Shaping a minibinder for a Gordonia DUF1990 protein

An arginine sits on a loop of the target, a DUF1990 domain-containing protein from Gordonia, offering a positive charge and a long side chain to pack against. Facing it is a 65-residue minibinder, two helices joined by a loop. All structures and binding effects here are model predictions, not experimental findings.

The target sequence: MAPAYRRSTRSVDLAELPPDMRLALTEHAETQHLRLADDLPAWLTRSENPPSTNRIGRLLGRRANSADPDSEHQTLVLLHPTQLIVVTSGAERGVTALSVPLAQATVAPGSALTVGGVATPDDGYSFSVTGFAGHEGRPGSFYLGMGADEAGLECRTRVRDAITAARNP

The starting binder: MSEELKILKEILEDLLKIHEKMGEYVKKMGPPNVAEGPRVVLAFRIVENMEQTVFEMIEEVEKRE

Folding the sequences together gives this model.
Amino acid sequence: MAPAYRRSTRSVDLAELPPDMRLALTEHAETQHLRLADDLPAWLTRSENPPSTNRIGRLLGRRANSADPDSEHQTLVLLHPTQLIVVTSGAERGVTALSVPLAQATVAPGSALTVGGVATPDDGYSFSVTGFAGHEGRPGSFYLGMGADEAGLECRTRVRDAITAARNP
Amino acid sequence: MSEELKILKEILEDLLKIHEKMGEYVKKMGPPNVAEGPRVVLAFRIVENMEQTVFEMIEEVEKRE
């Protein structure tokens, strides 16, 4: 089963962010009383959701992931000294920023589940973080799609290491 | 229309309704990226493969009739 998304990840400076993502990040940081140094580790992933390749999907105008209305979206992962900050942006989903204290976060593999012995298809260094505010007070899990890039691996490695360090000061 | 064709079209219609309900669940329930989760992606692909298979069965029956 082929991956639904084509993803690419790159390391970025905050000055390189699209204006709408930078605004959402800044507003979130103000609300959370976080200082954003301009040299914080940051990674930007572009995820493409191409048209469906099956016939009924093409007839219905679906994309490869028909649950996602965007033809593409971007995800920022920003590693603050005490927080993991995520910003997502897409034409249909809009722009959203959220964060979780590193000391309260947990990392899981990108594909922690199988159905009938079939692993979910994602060829990048994707991973999940649990601890975000969830529905009805339950802790939420946030799937961070990464490219199969050196930067995608670096993002996963550094986020995991930062969480481990925060939990074991 | 034959009984076989009626049953297959009803099955396809039900699969399309299931797909729609799964989309409503994703839209209403969870963080902005819940659609990207591997479990959700897999579930949608399973339903879409069922839709495609039933659609092809319908075409085969129509070709015989």

That arginine is the target's R62. Each candidate changes binder positions in the incumbent, the best design so far, and is compared with it.

What do R to L at position 39 and F to E at position 55 do? R39 rests against target L113, and F55 against target I56 and L59. Predicted affinity falls. L39 keeps its contact and E55 pairs with target R55, but the binder's Q52 loses its hydrogen bonds. A charge may suit this greasy patch poorly.

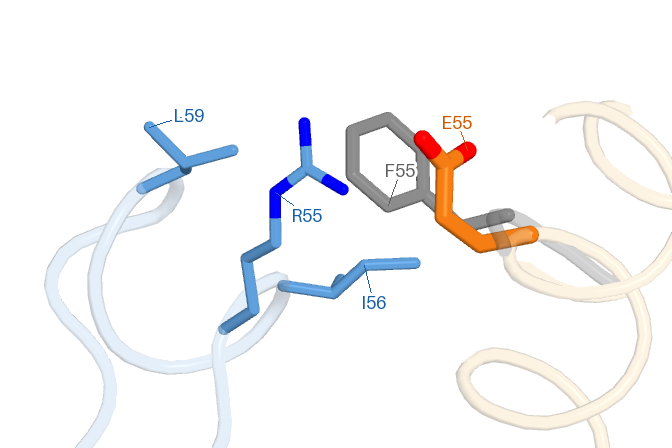
Position 55 changes from F (gray) to E (orange), with target R55, I56 and L59 in blue. In every panel, a dashed line is a polar contact in that particular model; the text goes by what most predictions agree on, which may be fewer bonds.

How about G to L at position 23 and E to D at position 48? G23 has no steady partner, while E48 hydrogen-bonds to target S66. Predicted binding is improved, and both changes enter the incumbent. L23, on the first helix, covers target A67, and the shorter D48 keeps the hydrogen bond while adding a salt bridge to target R62. Either gain could be responsible.

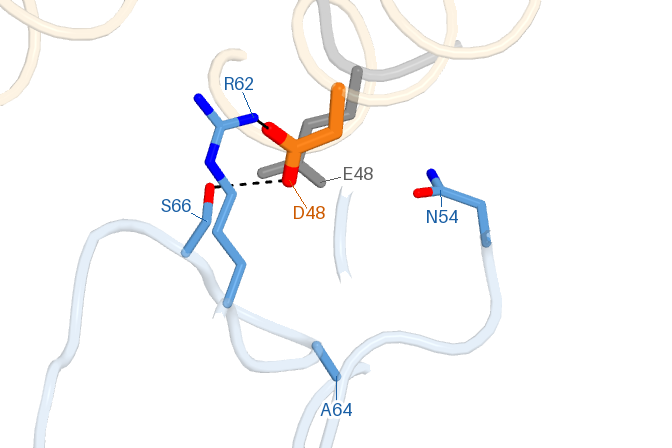
E to D at position 48, with target N54, R62, A64 and S66.

What follows from R to K at position 45 and Q to E at position 52? R45 touches target M1 and hydrogen-bonds to the backbone of A2; Q52 bonds to the target backbone at R55 and I56. Predicted binding is essentially unchanged, so the incumbent stays. K45 loses its hydrogen bond while E52 adds a salt bridge to target R55, perhaps an even trade.

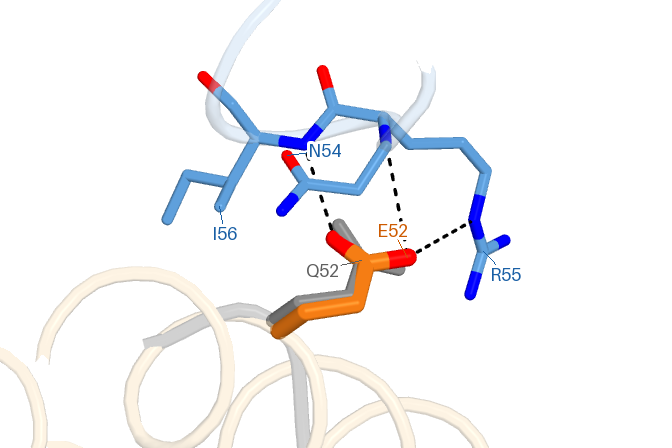
Q to E at position 52, with target N54, R55 and I56.

And D to S at position 48 with Q to G at position 52? D48 engages target R62 and S66, and Q52 lies along target N54 to I56. This candidate ranks lower. S48 makes only a backbone hydrogen bond to target N54, and glycine hardly reaches the surface. Losing the acid's contacts is a plausible cause, though glycine may also loosen the helix.

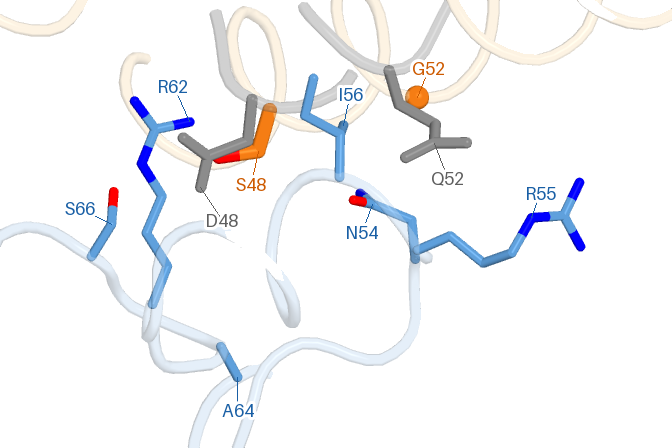
D to S at position 48 and Q to G at position 52, with target N54, R55, I56, R62 and S66.

In the binder's loop, what about N to S at position 33 and G to N at position 37? N33 meets target F142 and bonds to the backbone of Y143, which G37 grazes. The ranking holds about level. S33 retains only the packing and N37 finds no steady partner, suggesting the hydrogen bond is dispensable.

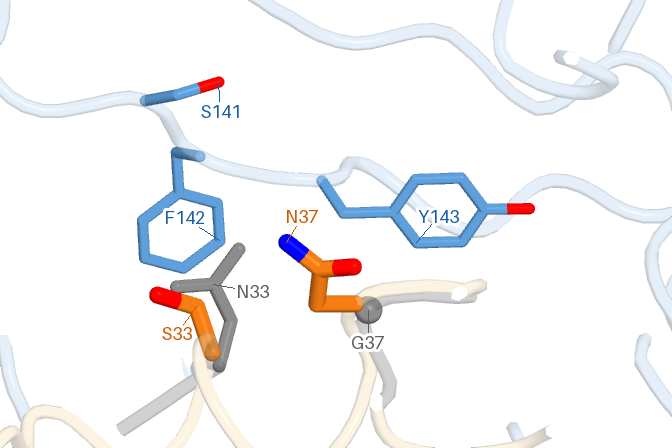
N to S at position 33 and G to N at position 37, with target S141, F142 and Y143.

How do M to Y at position 29 and R to K at position 45 fare? M29 makes a backbone hydrogen bond to target H135, and R45 holds target M1 and A2. Predicted affinity stays about the same. Both hydrogen bonds go, but K45 lies against target M1, A4 and P121, which may compensate.

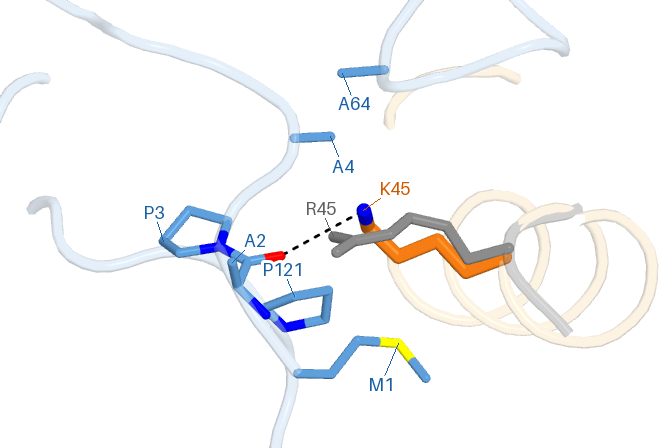
R to K at position 45, with target M1, A2, P3, A4 and P121.

What happens with N to F at position 33 and A to S at position 35? N33 contacts target F142 and Y143, and A35 contacts target N65 and A67. The candidate ranks alongside the incumbent. F33 swaps a hydrogen bond for packing against target T88 and L98. S35 preserves alanine's contacts, probably because its hydrogen bond uses the backbone.

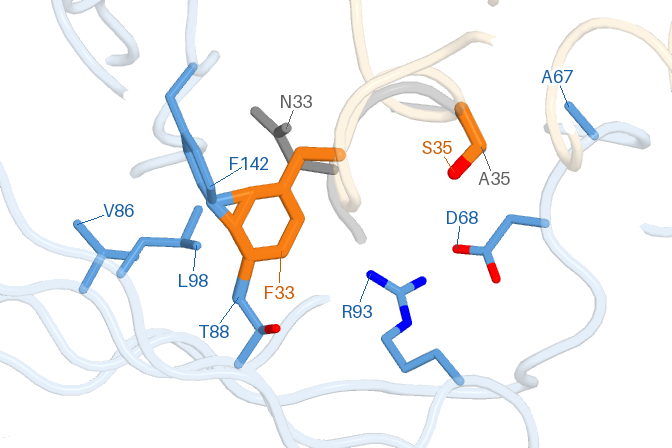
N to F at position 33 and A to S at position 35, with target A67, T88, L98 and F142.

What of L to E at position 16 and E to G at position 59? L16 skims target L60 and R62, while E59 forms a salt bridge with target R55. This is a poorer predicted binder. Glycine gives up the bridge, and E16 places a charge near the target's nonpolar I56 and L60. Both could be costly.

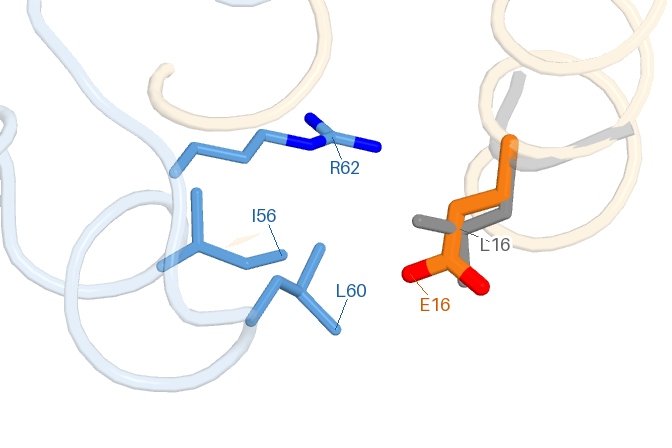
L to E at position 16, with target I56, L60 and R62.

Where do L to I at position 16 and E to K at position 51 lead? L16 only brushes target L60 and R62, whereas E51 pairs with that arginine. Predicted affinity falls sharply. I16 has no lasting contact, and K51 sets a positive charge beside target R62. Turning attraction into repulsion is the likeliest explanation, although the changes are not tested separately.

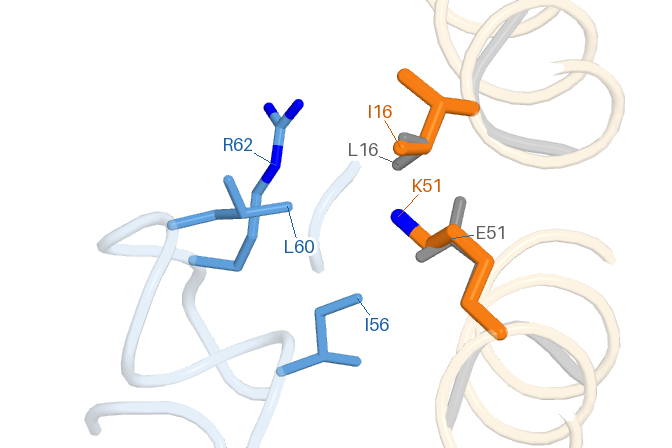
L to I at position 16 and E to K at position 51, with target I56, L60 and R62.

How does N to F at position 33 combine with E to L at position 36? N33 meets target F142 and Y143; E36 touches target Y5, pairs with R7 and hydrogen-bonds to H73. Predicted binding is about unchanged. F33 settles against target L98 and F142, and L36 against target H73, so nonpolar packing may replace the polar contacts.

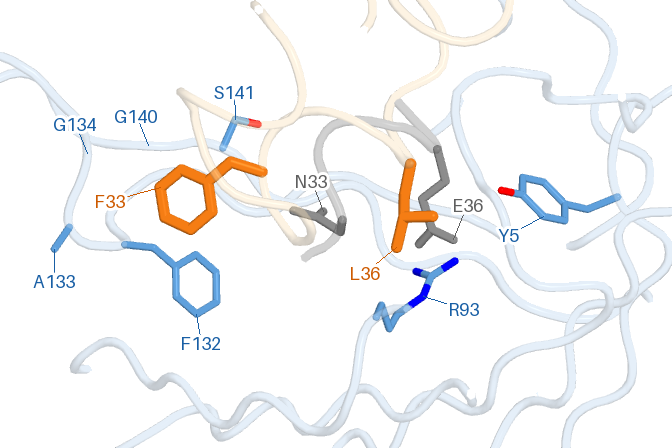
N to F at position 33 and E to L at position 36, with target Y5, R93, F132 and S141.

What comes of F to L at position 44 and R to K at position 45? F44 covers target S66 and A67, and R45 holds target M1 and A2. The result is expected to be a weaker binder. K45 keeps those contacts, but both L44 and the binder's D48 lose target S66. Since earlier candidates with K45 hold level, suspicion falls on the missing ring.

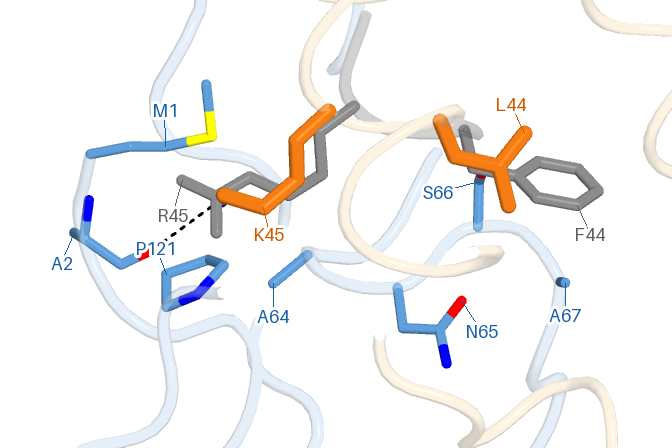
F to L at position 44 and R to K at position 45, with target M1, A2, S66 and A67.

And G to P at position 30 with F to Y at position 44? G30 grazes target H135, while F44 spans target S66 and A67. Predicted binding is reduced. P30 makes only glancing contact, and Y44 keeps just target A67. The added hydroxyl may fit poorly, or proline may constrain the binder's loop.

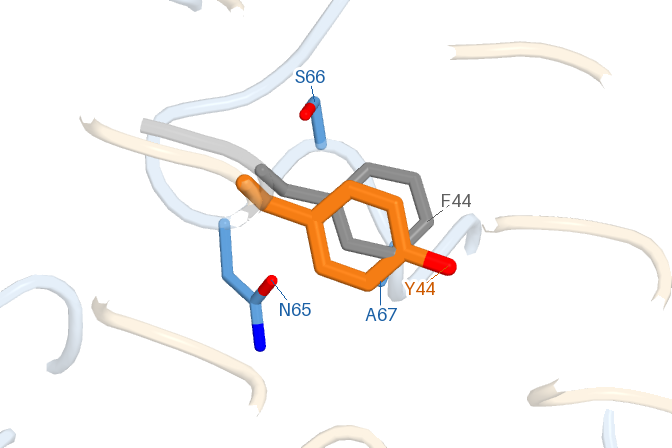
F to Y at position 44, with target N65, S66 and A67.

What is the effect of E to R at position 36 and L to H at position 42? E36 engages target Y5, R7 and H73, and L42 nestles among target M1, V115 and T120. The candidate ranks lower. R36 has no steady partner, possibly because target R7 repels it, and H42 brings a polar ring against the target's greasy M1, L113 and V115.

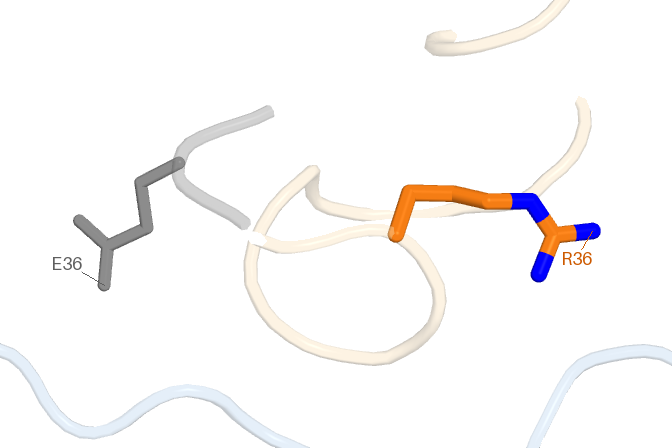
E to R at position 36, with the old binder laid onto the new pose and no target residue near enough to draw.

How about Q to L at position 52 and F to W at position 55? Q52 bonds to the target backbone at R55 and I56, and F55 leans on that isoleucine. Predicted affinity holds roughly steady. L52 touches only target N54, while W55 stays against target I56, suggesting that either aromatic ring can serve.

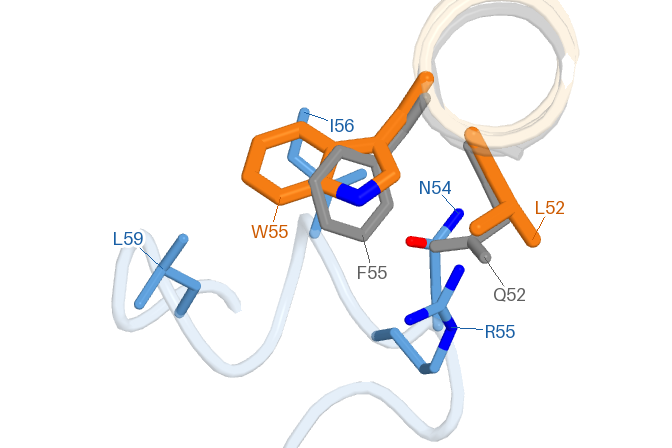
Q to L at position 52 and F to W at position 55, with target N54, R55, I56 and L59.

What do P to D at position 31 and G to Q at position 37 bring? P31 has no stable contact, and G37 just reaches target Y143. Predicted affinity rises, and the incumbent takes both changes. Q37 hydrogen-bonds to the backbone of target S141, while D31 merely brushes target F142. Glutamine may span a gap that the shorter asparagine cannot, though replacing proline could also help.

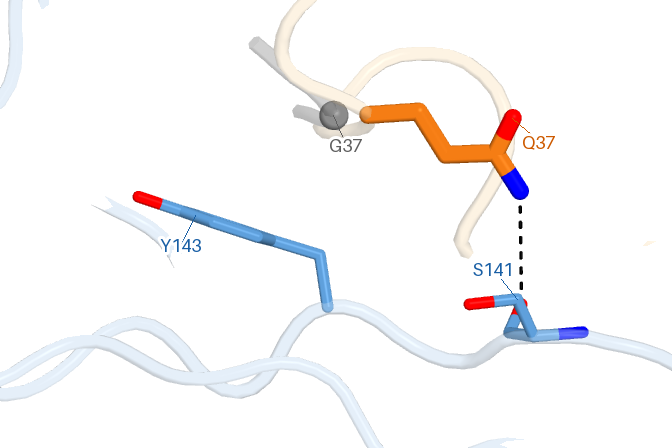
G to Q at position 37, with target S141 and Y143.

What about V to I at position 41 and Q to A at position 52? V41 touches target P121, and Q52 still bonds to the backbone of target R55 and I56. The ranking is much the same, so neither change is kept. I41 shifts to target Y5 and A52 touches only target N54, again suggesting that those hydrogen bonds are optional.

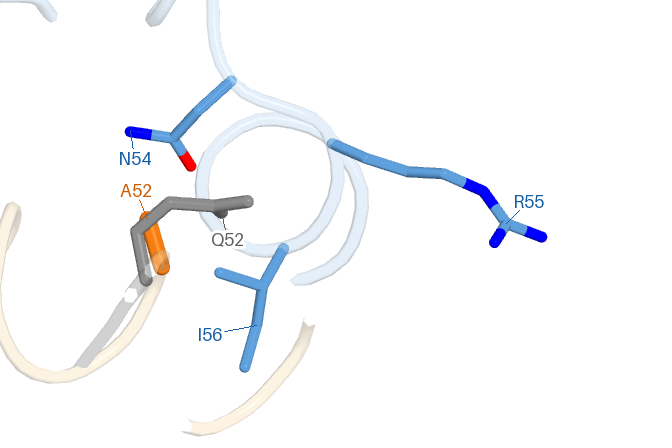
Q to A at position 52, with target N54, R55 and I56.

The best design overall carries L23, D31, Q37 and D48. It is a better predicted binder than the start, with a confidently modelled interface.

Its sequence: MSEELKILKEILEDLLKIHEKMLEYVKKMGDPNVAEQPRVVLAFRIVDNMEQTVFEMIEEVEKRE

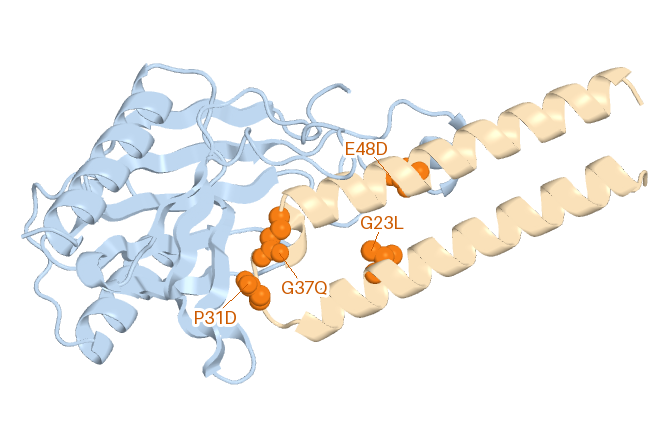
The final complex, with the target pale blue, the binder pale orange and side chains that differ from the start as orange spheres.

For this target, the predictions favor acids along the binder's second helix: D48 and E51 facing target R62, and probably E59 facing target R55. They also favor nonpolar cover, with L23 and F44 over target A67, L42 against target M1 and V115, and an aromatic ring at position 55 on target I56. In the binder's loop, the preferred pairing is D31 with Q37, whose amide reaches the target backbone. Because changes come in pairs, these individual roles remain inferences.

Binder positions 33 and 52 appear tolerant, and position 45 can accept lysine. The predictions argue most strongly against a positive charge at position 51. They also discourage arginine at 36, charged or polar replacements at 16, 42 and 55, leucine or tyrosine at 44, and glycine at 52 or 59 in the second helix.